The target is non-erythrocytic spectrin alpha 1: MDTAGVKVLETAEDIQERRQQVLDRYRRFKELSIMRRQKLEDSHRFQSFRRDADELEKWILEKLQIASDENYKDPSNLQGKLQKHQAFEAEVQANSRDIVNLKETGNLMITEQHFASETIRSRLDELQRLWDLLLQKTKEKGLRLLQAQKLVQYLRECEDRRTRLNDSYQ

The starting binder is a nanobody, numbered sequentially along its chain: EVQLVESGGGLVQAGGSLRLSCAASGSSISDNSLRWYRQAPGKQRELVASINGDDDIDYVDSVKGRFTISRDNAENTLYLQMNSLKPEDTAVYYCWDLQGRGNPQVYWGQGTQVTVSS

Every structure and binding verdict here comes from computation rather than experiment.

The first trial changes the binder's arginine 35 to glycine in CDR1, and leucine 98 to proline and asparagine 103 to tryptophan in CDR3. Arg35 forms salt bridges with the target's Glu57 and Glu126, Leu98 rests against its Arg129 and Leu130, and Asn103 grazes its Gln136. Would these swaps tighten or loosen the predicted grip?

Loosen it greatly, leaving no reliable binding position. Glycine cannot make the salt bridges and proline may distort CDR3, so the starting design remains the running best.

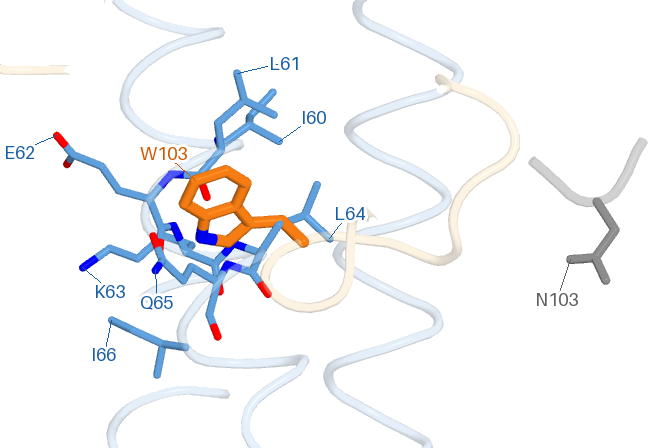
Asparagine 103 to tryptophan, overlaid on the earlier pose near target residues Ile60 to Ile66, with the old side chain gray, the new one orange and the target blue. In every panel, a dashed line is a polar contact in that particular model; only those that persist from model to model count as bonds in the text.

Next come serine 33 to lysine, leucine 98 to tyrosine and glutamine 105 to methionine. Ser33, in CDR1, hydrogen-bonds to the target's Glu126, while Gln105, in CDR3, brushes its Leu133, Gln136 and Lys137. With these swaps, is predicted binding tightened or loosened?

Sharply loosened, with no trustworthy pose. Lysine complements glutamate in charge, but may be too long for this spot.

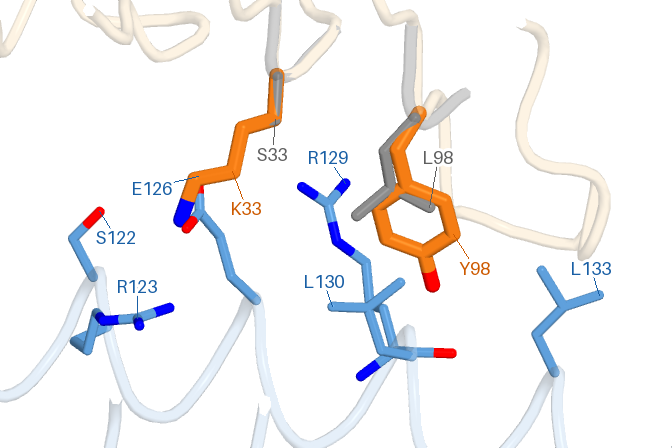
Leucine 98 to tyrosine and serine 33 to lysine, overlaid near target Glu126, Arg129 and Leu130.

Take serine 33 to glutamate, leucine 98 to tyrosine and asparagine 103 to isoleucine, at sites facing the target's Glu126, Leu130 and Gln136 respectively. Compare this variant with the running best: which is predicted to bind more tightly?

The running best, by far; the variant cannot be placed with confidence. The new glutamate may repel the target's Glu126, although tyrosine 98 is also a suspect.

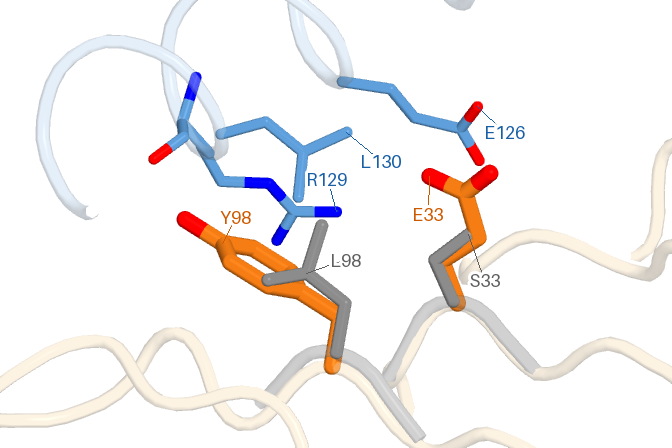
Leucine 98 to tyrosine and serine 33 to glutamate, overlaid near target Glu126, Arg129 and Leu130.

The binder's Arg35 pairs with target Glu57 and Glu126 despite lying near the like-charged Arg123, whereas Asp56 in CDR2 has no steady partner. Does changing arginine 35 to proline and aspartate 56 to serine favour predicted binding or disfavour it?

It strongly disfavours it, and no dependable pose emerges. Both replacements of Arg35 have fared badly, suggesting that its salt bridges outweigh the nearby repulsion.

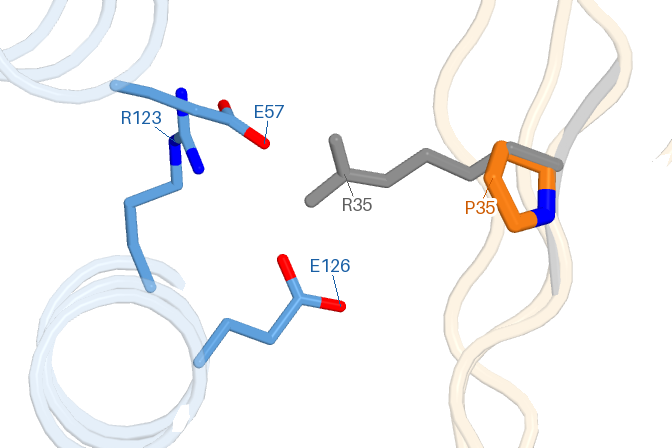
Arginine 35 to proline, overlaid near target Glu57, Arg123 and Glu126.

Consider serine 33 to tyrosine, tryptophan 96 to methionine and glycine 100 to tyrosine. Ser33 bonds to target Glu126; in CDR3, Trp96 leans on target Leu130 and Gly100 skims Arg129. Might this variant be expected to bind more poorly?

Yes, much poorer binding is expected, with no credible placement. Large rings replacing such small residues could crowd the target's helix.

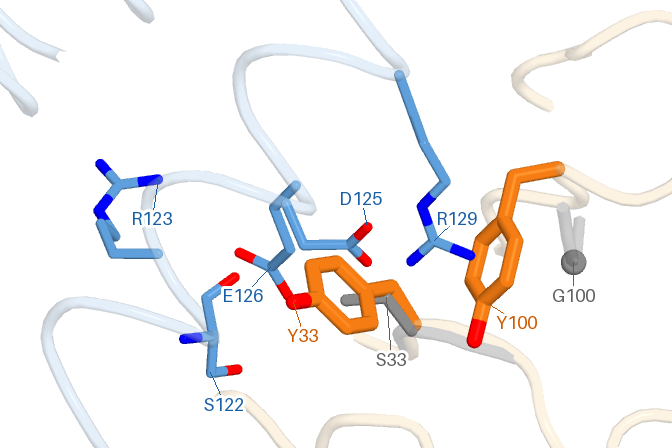
Serine 33 and glycine 100 to tyrosine, overlaid near target Ser122, Glu126 and Arg129.

In CDR2, Asn52 hydrogen-bonds to the target's Ser122, while the binder's Leu98 and Gly100 lie by target Arg129. Would asparagine 52 to histidine, leucine 98 to valine and glycine 100 to serine tighten or loosen the predicted grip?

Loosen it severely, and the pose becomes uncertain. Valine may be too short to cover leucine's patch, and histidine may not reproduce the hydrogen bond.

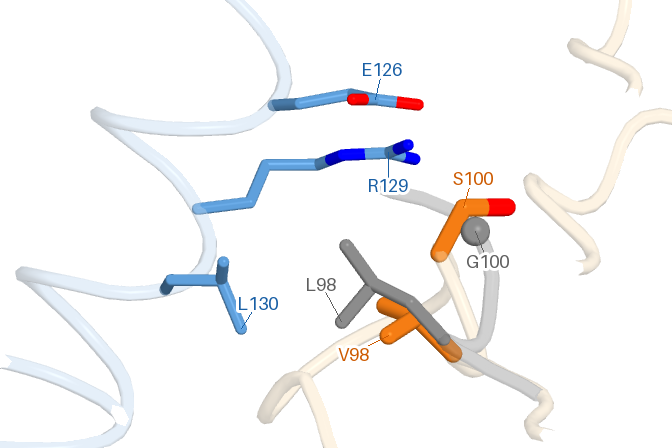
Leucine 98 to valine and glycine 100 to serine, overlaid near target Glu126, Arg129 and Leu130.

The CDR3 residues Leu98 and Pro104 both lie against the target's Arg129. With leucine 98 to tyrosine and proline 104 to glutamate, is predicted binding tightened or loosened?

Greatly loosened, again without a reliable pose. Every tyrosine 98 variant has done badly, perhaps because its hydroxyl is hard to accommodate, though losing proline may also slacken the loop.

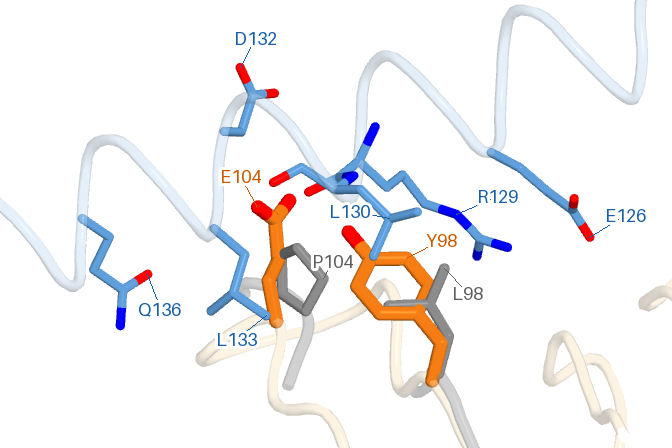
Leucine 98 to tyrosine and proline 104 to glutamate, overlaid near target Arg129, Leu130 and Leu133.

Another variant combines serine 33 to leucine, leucine 98 to proline and arginine 101 to asparagine. The first two sites face target Glu126 and Leu130; Arg101, in CDR3, pairs with target Asp125 and presses against the like-charged Arg129. Which is predicted to bind more tightly, this variant or the running best?

The running best, by a wide margin. The variant has no convincing pose to inspect, but crowding at 33, a bent loop or the missing charge could each contribute.

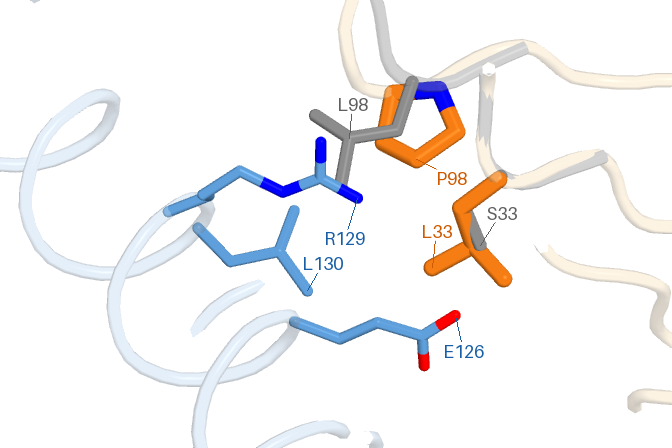
Serine 33 to leucine and leucine 98 to proline, overlaid near target Glu126, Arg129 and Leu130.

The binder's Ser33 and Asn52 hydrogen-bond to target Glu126 and Ser122, and its Pro104 meets target Arg129. Does the combination of serine 33 to arginine, asparagine 52 to valine and proline 104 to glutamine favour predicted binding?

It heavily disfavours it, leaving the placement unresolved. Valine's side chain cannot hydrogen-bond, and arginine is another bulky occupant for a possibly cramped position 33.

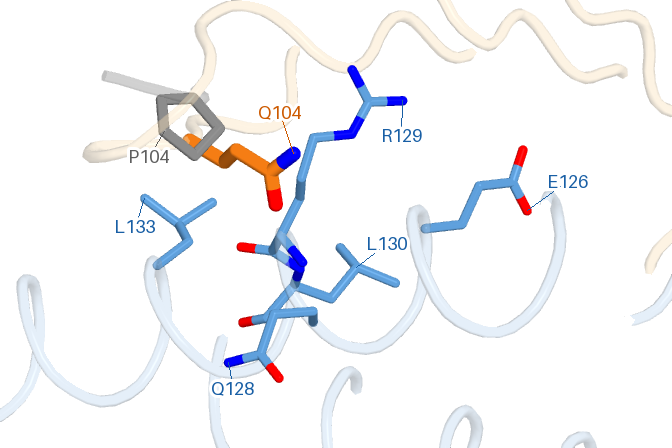
Proline 104 to glutamine, overlaid near target Glu126, Arg129 and Leu133.

Within CDR2, take asparagine 52 to serine, aspartate 54 to lysine and aspartate 56 to isoleucine. Asn52 bonds to target Ser122, and neither aspartate has a lasting contact. Might this variant be expected to bind more poorly?

No; it is predicted to bind better and becomes the running best. Ser52 keeps the hydrogen bond, and Ile56 settles against target Glu118 and Thr119, though Lys54 sits near the like-charged target Arg121. Elsewhere, the binder's Asp58 gains a salt bridge to target Arg50 and its Leu98 reaches Glu126, while its Arg101 loses Asp125. New packing and less negative charge near target Glu118 may explain the gain.

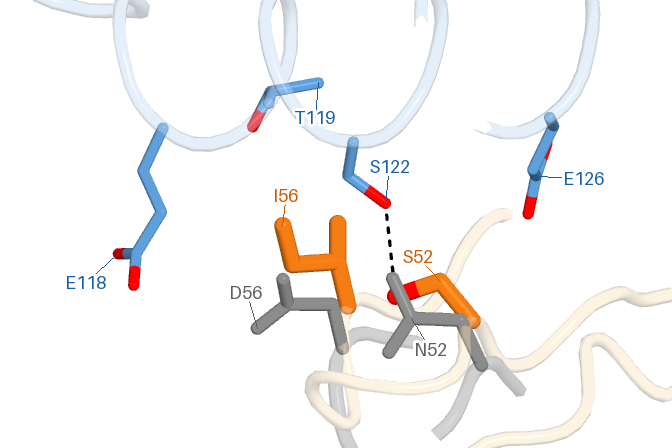
Asparagine 52 to serine and aspartate 56 to isoleucine, with target Glu118, Thr119 and Ser122.

The binder's Ser33 now hydrogen-bonds to target Glu126 and Arg129, its Leu98 contacts these and Leu130, and its Gly100 grazes Arg129. Would serine 33 to glycine, leucine 98 to phenylalanine and glycine 100 to alanine tighten or loosen the predicted grip?

Loosen it drastically, with no secure pose. Glycine may leave a gap against target Glu126, but the three effects cannot be separated.

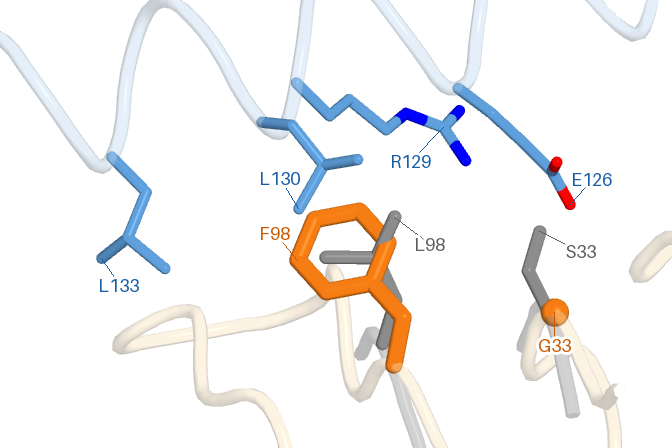
Leucine 98 to phenylalanine and serine 33 to glycine, with target Glu126, Arg129 and Leu130.

Gly53 in CDR2 has no steady partner, while the binder's Gly100 and Gln105 only skim target Arg129 and the area around Lys137. With glycine 53 to aspartate, glycine 100 to threonine and glutamine 105 to aspartate, is predicted binding tightened or loosened?

Tightened, and all three swaps carry forward. Asp53 forms a salt bridge with target Arg129, Thr100 nestles against that arginine, and Asp105 pairs with target Lys137. These charge pairs probably help offset the contacts that the binder's Ser33 and Pro104 lose, chiefly with Arg129.

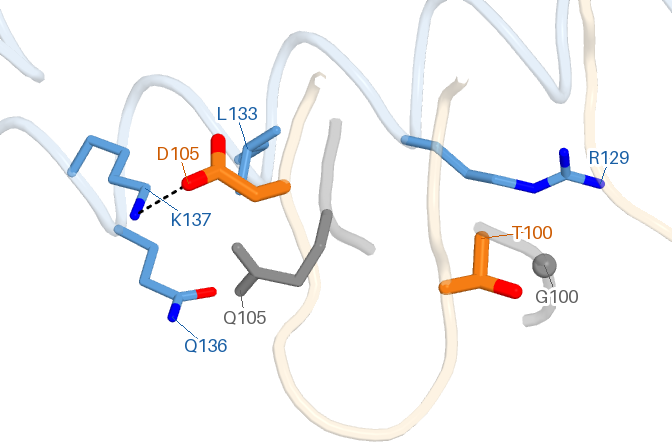
Glutamine 105 to aspartate and glycine 100 to threonine, with target Arg129 and Lys137.

In CDR3, Leu98 now rests on target Leu130, and Gln99 makes no lasting contact. Compare a variant carrying leucine 98 to phenylalanine and glutamine 99 to valine with the running best: which is predicted to bind more tightly?

The variant, which takes over as the running best. Phe98 spreads across target Glu126, Arg129 and Leu130, while Val99 stays out of contact. The broad nonpolar ring plausibly covers this patch better. Its earlier poor showing may reflect the accompanying swaps or its different surroundings.

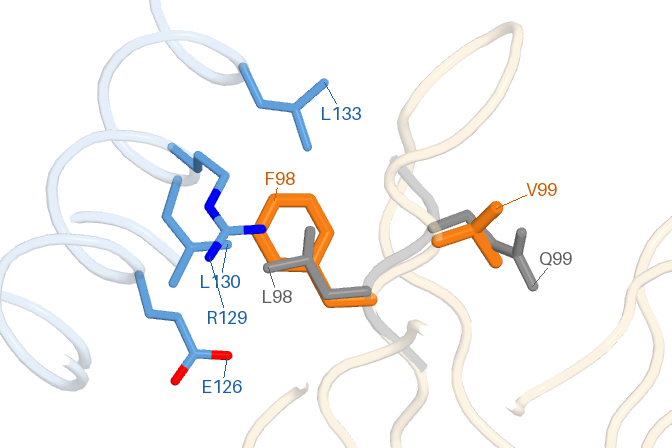
Leucine 98 to phenylalanine and glutamine 99 to valine, with target Glu126, Arg129 and Leu130.

The binder's Ile56 lies against target Glu118 and Thr119, its Pro104 brushes Leu133, and its Val106 meets Leu64. Does changing isoleucine 56 to valine, proline 104 to glycine and valine 106 to leucine favour predicted binding or disfavour it?

It strongly disfavours it, and the nanobody docks differently. Val56 loses contact, the Gly104 backbone bonds to target Lys103, and Leu106 touches target Asn107. Proline may have been holding CDR3 in shape, which fits the other replacements at 104.

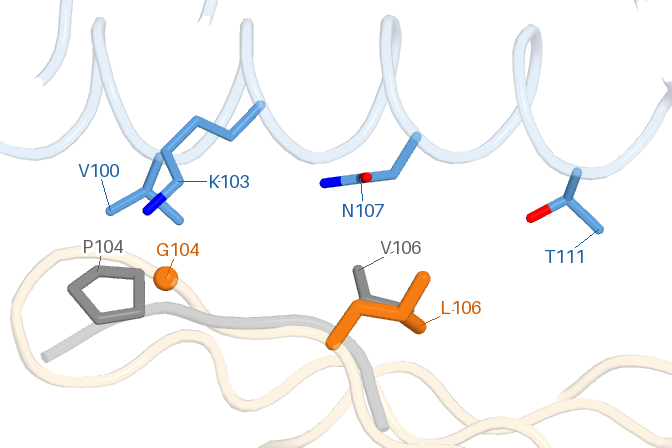
Valine 106 to leucine and proline 104 to glycine, with the two binders superposed near target Lys103 and Asn107.

The backbone of Tyr59 in CDR2 hydrogen-bonds to target Arg50, and the binder's Phe98 covers target Glu126, Arg129 and Leu130. Might tyrosine 59 to lysine with phenylalanine 98 to valine be expected to weaken binding?

Yes, far weaker binding is expected. Lys59 has no steady contact, and Val98 reaches only Leu130. The binder's Gln44 and Trp96 also let go of target Lys58 and Leu61, although its Ser33 regains packing with Glu126. Valine again seems too small at 98, and lysine may be unwelcome near Arg50.

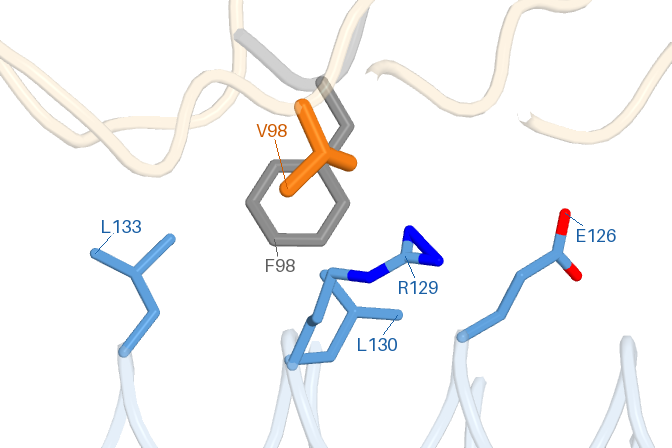
Phenylalanine 98 to valine, with target Glu126, Arg129 and Leu130.

The binder's Ser33 hydrogen-bonds to target Glu126, its Ile56 contacts Glu118 and Thr119, and its Trp96 touches Leu61 and Leu130. Would serine 33 to valine, isoleucine 56 to valine and tryptophan 96 to phenylalanine tighten or loosen the predicted grip?

Tighten it, and these swaps are kept. Val33 fits against target Glu126, Val56 against Glu118 and Ser122, and Phe96 against Leu61. The binder's Asp58 gains contact with target Thr119 and its Asp61 bonds to Gln47, though its Phe98 leaves Glu126 and its Asp53 nears the like-charged Asp125. Compact nonpolar side chains may seat the binder more snugly. Valine 56 is evidently tolerated, which points to the CDR3 swaps in its earlier setback.

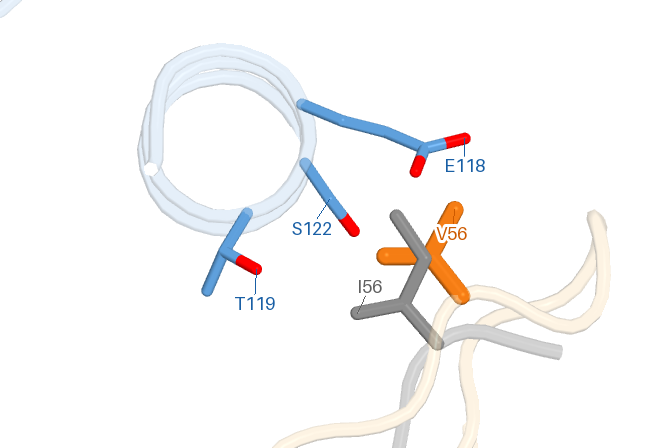
Isoleucine 56 to valine, with target Glu118, Thr119 and Ser122.

This last variant is the best overall, with a confidently modelled interface and far better predicted binding than the start: EVQLVESGGGLVQAGGSLRLSCAASGSSISDNVLRWYRQAPGKQRELVASISDKDVIDYVDSVKGRFTISRDNAENTLYLQMNSLKPEDTAVYYCFDFVTRGNPDVYWGQGTQVTVSS

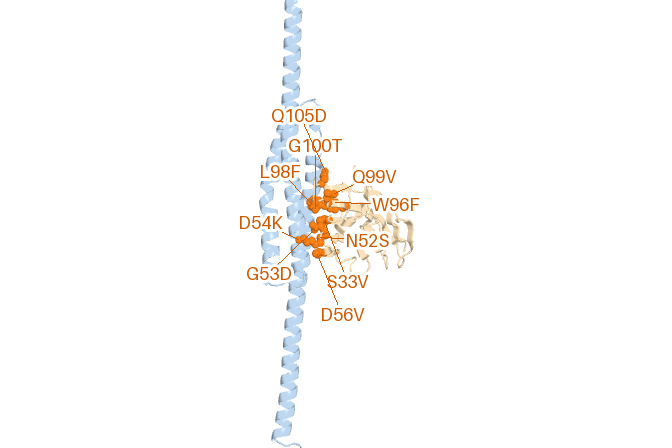
The final complex, with the target pale blue, the binder pale orange and the side chains that differ from the start as orange spheres.

The predictions favour a binder that matches the charges on this target's helices. Arginine at binder position 35 pairs with target Glu57 and Glu126. Aspartates at 53 and 105 meet target Arg129 and Lys137, and those at 58 and 61 meet Arg50. Framework Gln44 adds a hydrogen bond to target Lys58.

Among these charges, the predictions favour close packing: binder Phe98 over target Arg129 and Leu130, Phe96 and framework Trp108 against Leu61, and Thr100 beside Arg129. Position 33 appears to suit a small side chain, valine or serine, and position 56 a branched nonpolar one.

They argue against removing Arg35 or Pro104, against glycine or long or bulky residues at 33, and against proline, valine or tyrosine at 98. Because every trial combines swaps, these preferences are inferred from patterns rather than from any single change.